The starting design is a 124-residue nanobody that sits against an archaeal thioredoxin, mainly through its CDR3 loop, with help from CDR1 and the framework.

Target sequence: MEELMRKIPGEEKTGWPNEPIPITDETFQETVQRYPLVVIDCWAPWCAPCLMIAPIIEEMAKDYTGKIVFGKLNTDEAQGIAMKYGIMSIPTLLIFKNGKLVDQSIGAMPRQMLEPKIMKYL

Starting nanobody: EVQLVESGGGVVQPGGSLRLSCAASGFTIGLYPSYWYRQAAGIERELIASIKSDGGTNYVDSVKGRFTISRDNSENTMYLQMNSLRAEDTGLYYCTAASLEFAPGILGFYRYYWGQGTLVTVSS

Residues are numbered sequentially along each chain, not by an antibody scheme. CDR3 runs along the target's loops, making backbone hydrogen bonds to target A108, I90 and M88. Binder P33, A98, Y110 and Y112 gather around target W46, and binder Y35 hydrogen-bonds to target D76. From the framework, R45 and W114 meet target M83, while L47 meets target Q79. All structures are models, and every gain, loss or lack of change in binding is a computed estimate rather than a measurement.

Binder I106, in CDR3, rests against target G107. What does the substitution I106T do?

Prediction: Predicted binding is essentially unchanged, and the starting design remains the parent sequence. The smaller, more polar threonine still meets G107, suggesting that this contact does not need a fully hydrophobic side chain.

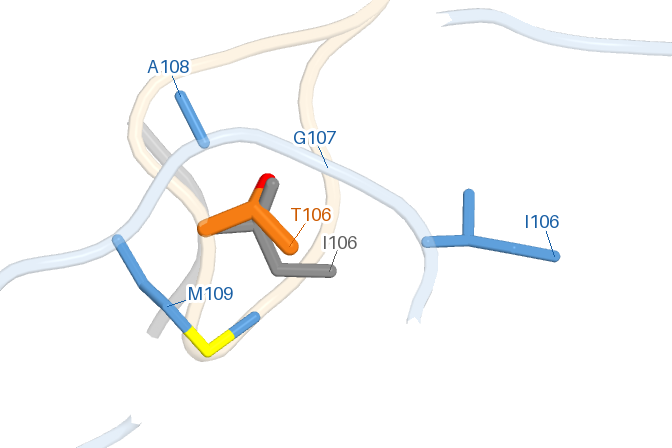
I106T beside target I106, G107, A108 and M109, with the old side chain in gray, the new one in orange and target residues in blue. These views use one predicted model apiece and draw its polar contacts as dashes; the text counts only contacts that most of the models share.

Binder Y112, in CDR3, lies against target W46, M88 and I90 and shares a backbone hydrogen bond with M88. How does Y112V fare?

Prediction: Predicted affinity is lower, so Y112 stays. Valine keeps the hydrogen bond and the packing with M88, but loses W46 and I90. It is probably too short to span these hydrophobic residues as the ring does.

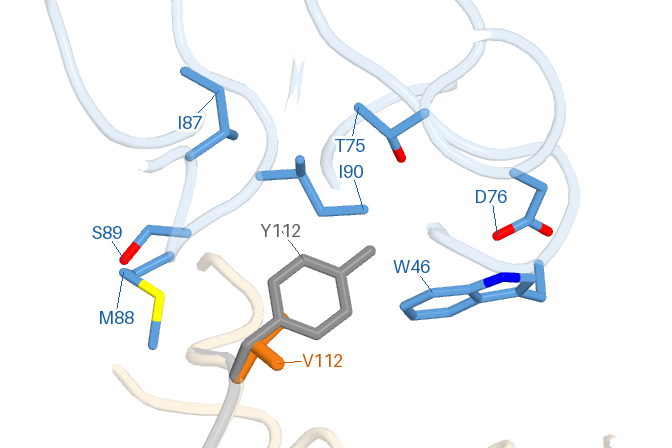
Y112V among target residues including W46, M88 and I90.

Binder A98, near the start of CDR3, touches target W46. What follows from A98P?

Prediction: Predicted binding is improved, and A98P enters the parent sequence. Proline keeps the W46 contact, while binder Y32 now also meets W46 and binder Y35 packs against target D76. Binder L100 loses its contact with target P49. Proline's ring adds nonpolar surface and restricts the backbone, which may help the neighboring loops settle around the tryptophan.

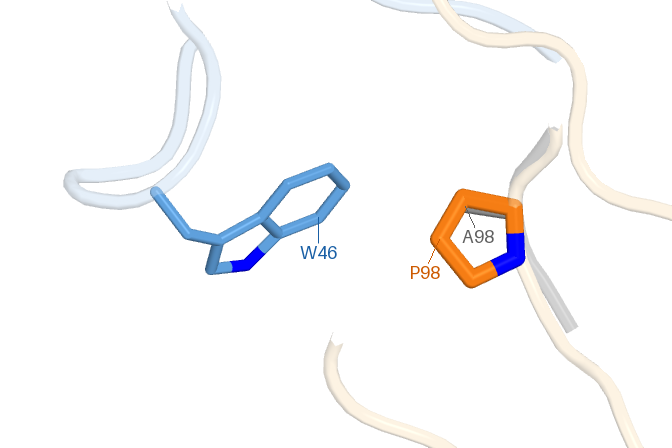
A98P next to target W46.

Binder P98 now sits against target W46. How does P98F compare?

Prediction: This design has far lower predicted affinity, and proline is retained. Phenylalanine still touches W46, but binder Y112 loses target W46 and I90, and binder Y35 no longer packs against target D76. The large ring likely crowds a space that accommodates alanine or proline, displacing its neighbors.

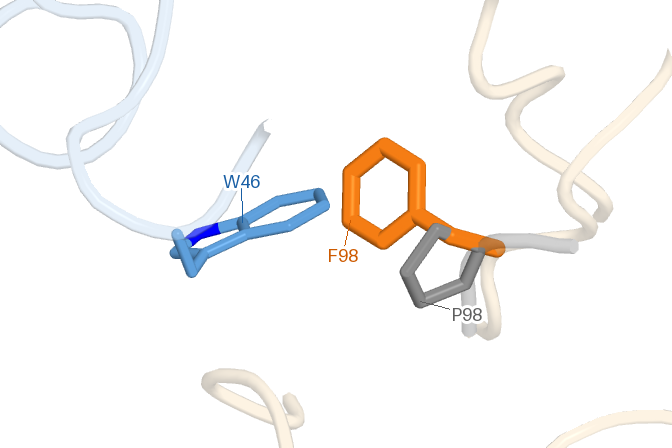
P98F next to target W46.

Binder F109, in CDR3, contacts target S89 and I106. What is the effect of adding a hydroxyl through F109Y?

Prediction: Predicted affinity stays about level, and the parent sequence keeps F109. Tyrosine meets the same target residues, so its hydroxyl appears to be tolerated without contributing much.

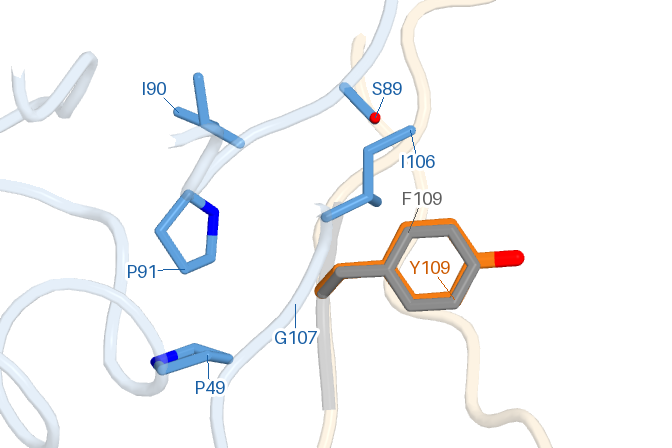
F109Y with nearby target residues, including S89, P91 and I106.

Binder L107, in CDR3, packs against target M52, A108 and M109, and its backbone hydrogen-bonds to A108. What happens with L107W?

Prediction: The substitution leaves predicted binding roughly unchanged and is not carried forward. Tryptophan preserves those interactions and also reaches target I53, I56 and P110. The contacts alone do not explain why this wider hydrophobic footprint brings no benefit.

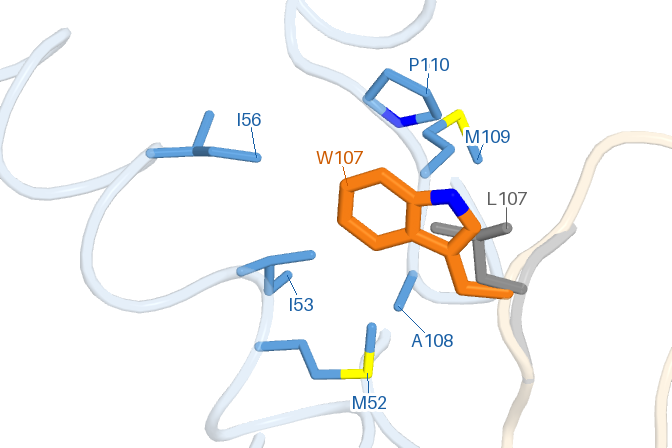
L107W with target M52, I53, I56, A108, M109 and P110.

Binder G108, in CDR3, forms a backbone hydrogen bond with target A108. What does G108I do?

Prediction: Predicted binding is reduced, so glycine stays. Isoleucine holds the hydrogen bond and touches target P49, but binder I106 loses target G107, and binder L107 loses both target M52 and its own hydrogen bond to target A108. Making room for a branched side chain seems to shift the adjoining stretch of the loop.

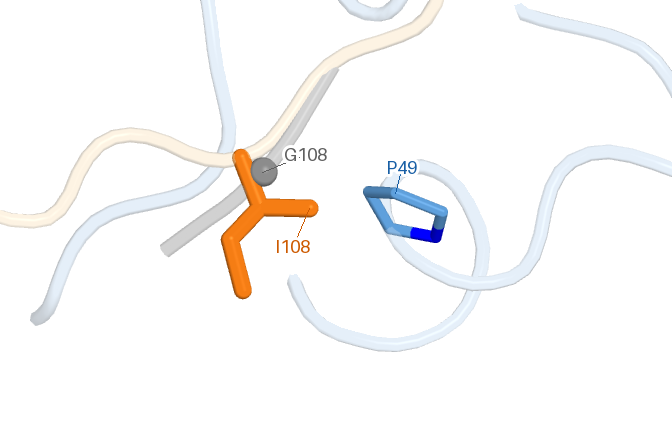
G108I beside target P49.

Arginine is long, flexible and charged. How does G108R fare in place of the same binder glycine, with its backbone bond to target A108?

Prediction: Here too predicted affinity is lower, and the substitution is dropped. Arginine keeps the bond and reaches target P49, while binder L107 loses target M52 and M109. Since two chemically different side chains both disturb L107, the likely problem is added bulk or the loss of glycine's backbone freedom.

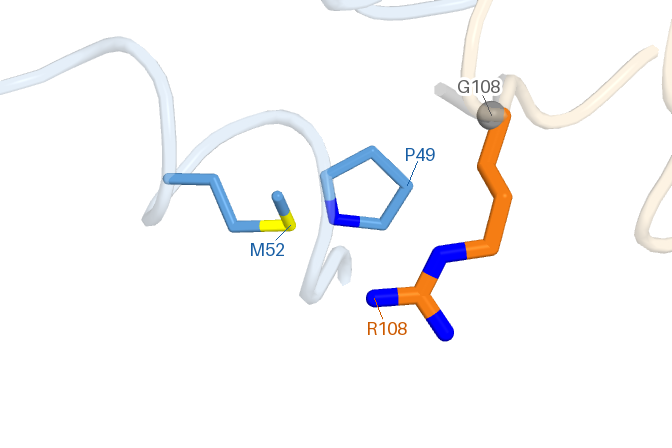
G108R beside target P49 and M52.

Binder Y110, in CDR3, contacts target W46, C47 and P49 and makes a backbone hydrogen bond with target I90. What comes of Y110Q?

Prediction: Predicted affinity is higher, and Y110Q joins A98P in the parent sequence. Glutamine retains W46, C47 and the hydrogen bond, and packs against I90 instead of P49. Binder L100 regains target P49 and binder L107 reaches target P110, although binder F109 loses target I106. The slimmer, more flexible side chain may fit this spot more easily, letting the rest of CDR3 adjust.

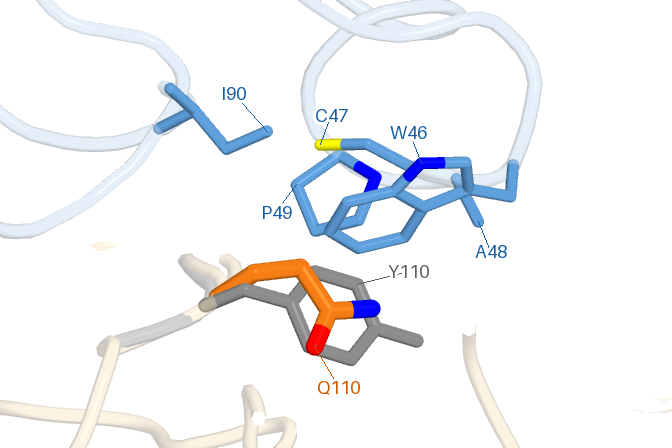
Y110Q with target W46, C47, A48, P49 and I90.

With Q110 in place, binder G108 still hydrogen-bonds to the backbone of target A108. What does G108I do in this setting?

Prediction: Relative to the new parent sequence, predicted binding is reduced, and G108 is kept. Isoleucine maintains the bond and meets target P49 and M52, and binder Q110 also gains P49. However, binder L107 stops packing against target M52 and A108. As before, a side chain here appears to make its contacts at its neighbor's expense.

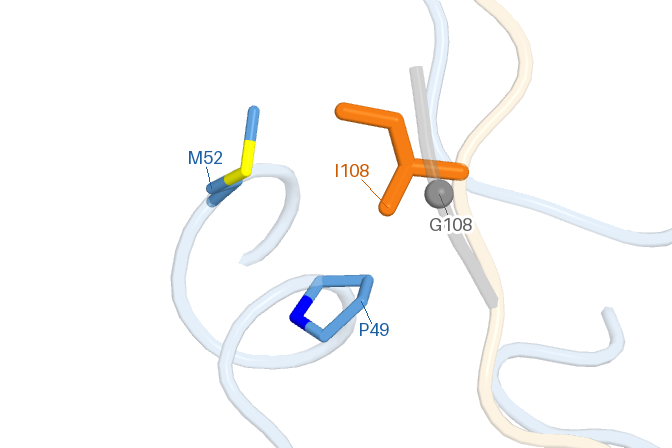
G108I beside target P49 and M52.

Binder Y112 continues to span target W46, M88 and I90, with a backbone bond to M88. What if Y112F removes its hydroxyl?

Prediction: There is little change in predicted affinity, and tyrosine remains. Phenylalanine preserves all of these interactions, and binder Y35 gains a hydrogen bond to target W46. Taken with the valine result, this suggests that the ring matters and the hydroxyl is dispensable.

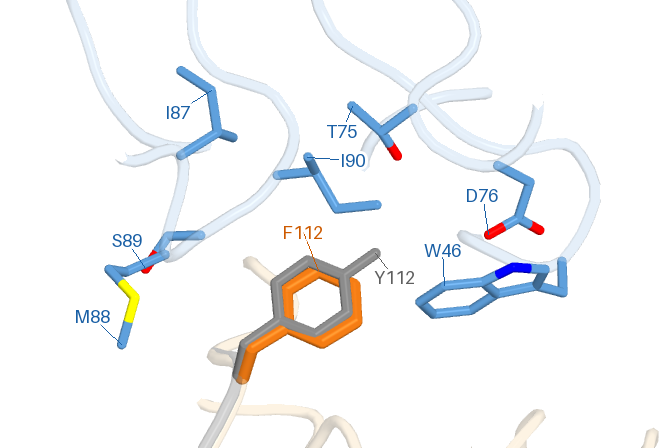
Y112F among target residues including W46, D76, M88 and I90.

Binder P33, in CDR1, rests on target W46. How does the design respond to P33Y?

Prediction: Its predicted affinity is lower, so the parent sequence keeps P33. Tyrosine touches both W46 and target D76, and binder Y35 gains a hydrogen bond to W46. These added contacts do not account for the decline. Proline may help shape CDR1, or tyrosine may be too bulky to sit comfortably here.

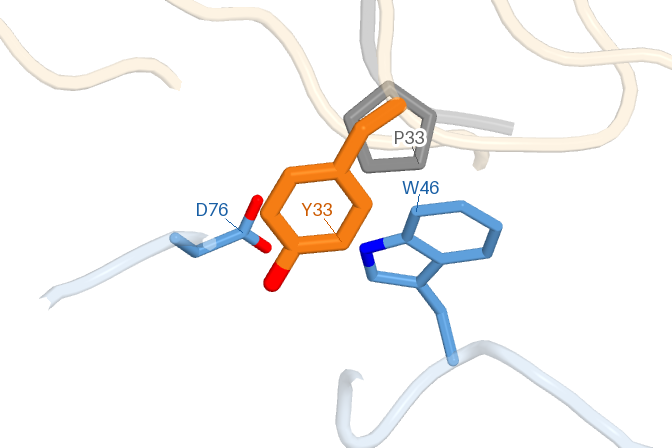
P33Y with target W46 and D76.

Binder L107 now contacts target M52, A108, M109 and P110, alongside its backbone bond to A108. What is the result of L107F?

Prediction: Predicted binding is effectively unchanged, and leucine stays. Phenylalanine reproduces the same interactions. As with tryptophan, an aromatic ring seems to offer this patch no advantage over leucine.

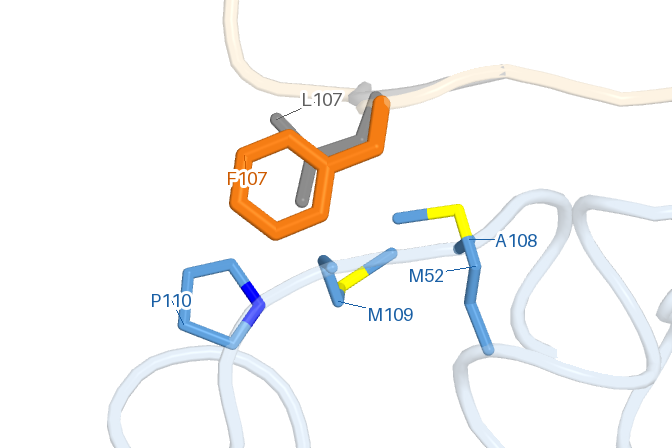
L107F with target M52, A108, M109 and P110.

L107D puts a short, negatively charged side chain where the binder's leucine meets target M52, A108, M109 and P110. How does it compare?

Prediction: Predicted affinity is again about the same, and the parent sequence stands. Aspartate keeps the packing and backbone bond with A108 but gives up M52, M109 and P110, while binder Y35 gains a hydrogen bond to target W46. That bond might offset a loss, but the similar results for leucine, tryptophan, phenylalanine and aspartate suggest that position 107 contributes mainly through its backbone.

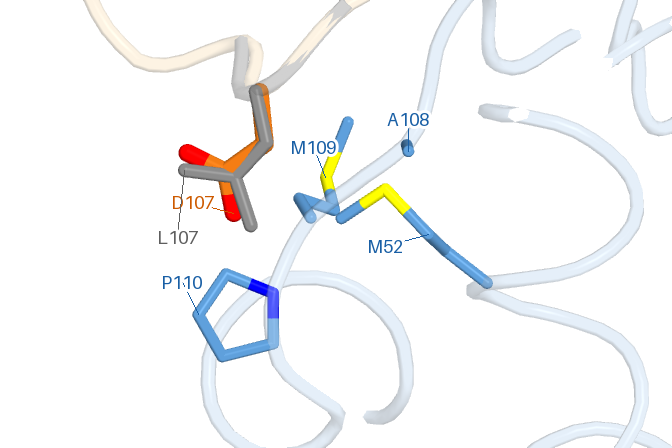
L107D with target M52, A108, M109 and P110.

In the current parent sequence, binder F109 only grazes target P49, S89, I90, P91 and G107. What does F109V change?

Prediction: The design shows about the same predicted binding and is not carried forward. Valine packs against target G107, while binder Q110 loses its packing with target I90. A ring so lightly engaged probably costs little to remove.

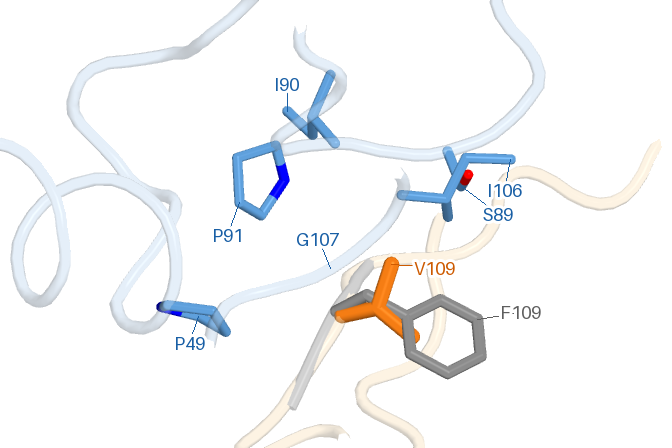
F109V with target P49, S89, I90, P91, I106 and G107.

Binder Y112 touches target W46, M88 and I90 and bonds to the backbone of M88. How does Y112V fare now that P98 and Q110 are present?

Prediction: Predicted binding is greatly reduced, and Y112 is retained. Valine again keeps only the packing and hydrogen bond with M88. The penalty is larger than in the starting design, perhaps because the interface around W46 relies more on this ring once binder position 110 is no longer aromatic, though no design separates that effect from the effect of P98.

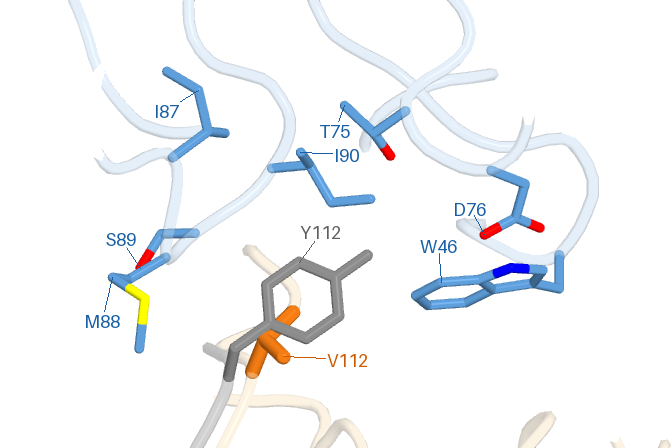
Y112V among target residues including W46, M88 and I90.

Binder F109 skims target P49, S89, I90, P91 and G107. What happens when F109M replaces its ring with a flexible chain?

Prediction: Predicted affinity hardly moves, so phenylalanine stays. Methionine makes only glancing contact with those residues and target I106, and binder Q110 no longer packs against target I90. Together with tyrosine and valine, it points to a position with little preference for side-chain shape.

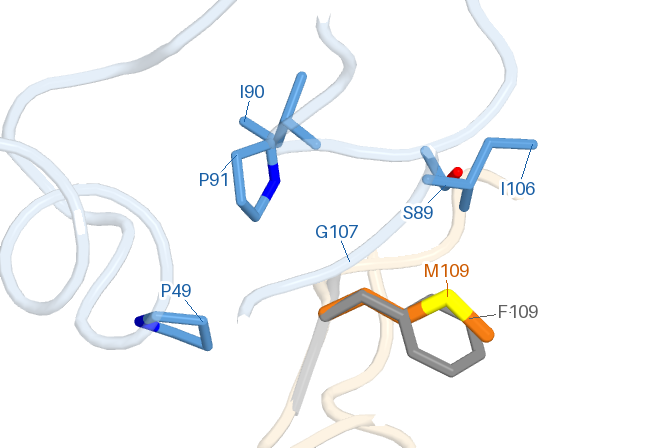
F109M with target P49, S89, I90, P91, I106 and G107.

Binder I106 still leans on target G107. What does I106T do alongside P98 and Q110?

Prediction: Predicted binding is more or less unchanged, and isoleucine is kept. This time threonine merely brushes target I106, G107 and A108. Loosening the contact has no clear cost, which suggests that this side chain contributes little.

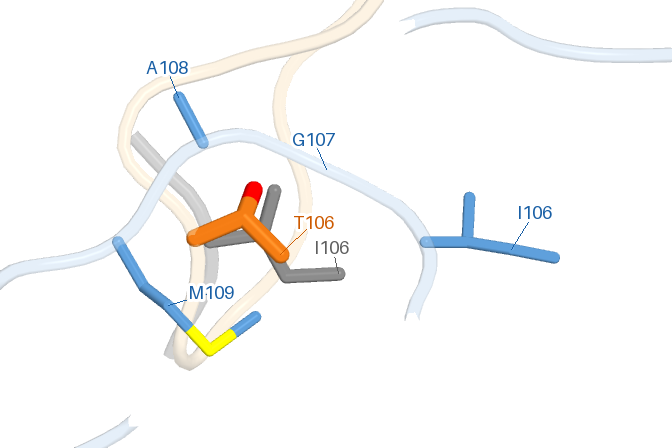
I106T beside target I106, G107, A108 and M109.

The best design in the series is A98P/Y110Q. Its predicted affinity is far higher than that of the starting design, and its interface is modelled with confidence.

Final nanobody: EVQLVESGGGVVQPGGSLRLSCAASGFTIGLYPSYWYRQAAGIERELIASIKSDGGTNYVDSVKGRFTISRDNSENTMYLQMNSLRAEDTGLYYCTAPSLEFAPGILGFQRYYWGQGTLVTVSS

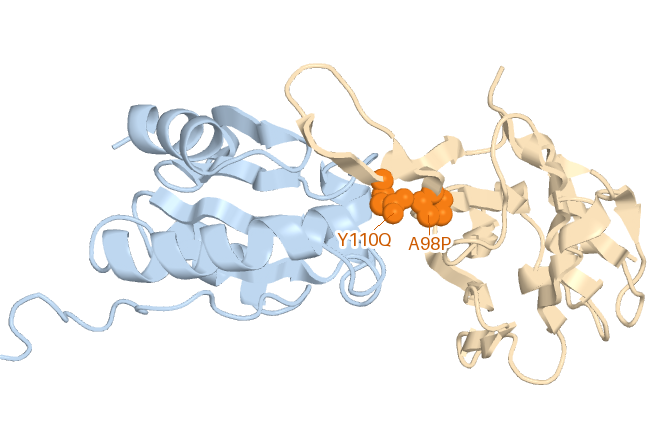
The whole final complex, with the target in pale blue, the binder in pale orange and the side chains from A98P/Y110Q as orange spheres.

For this target, the predictions favor a close but uncrowded fit around its W46, provided by binder Y32, P33, P98, Q110 and Y112. Position 112 calls for an aromatic ring, tyrosine or phenylalanine, that spans target W46, M88 and I90. Compact proline is preferred at 33 and 98, and glutamine is preferred to tyrosine at 110, beside target C47 and I90.

The favored design also lays its CDR3 backbone along the target's loops, with hydrogen bonds from binder 107 and 108 to target A108, from 110 to I90 and from 112 to M88. Glycine is the best of the residues tried at binder 108, probably because it lets that stretch lie close. Binder Y35 on target D76, L100 on target P49 and the framework contacts with target Q79 and M83 complete the interface, although no substitution tests them directly.

Binder positions 106, 107 and 109 accept every replacement tried, and extra hydrophobic contact at 107 brings no predicted gain. The changes to avoid are shrinking binder 112 to valine, placing large rings at 33 or 98, and adding a bulky side chain at 108, even when the new residue itself touches more of the target.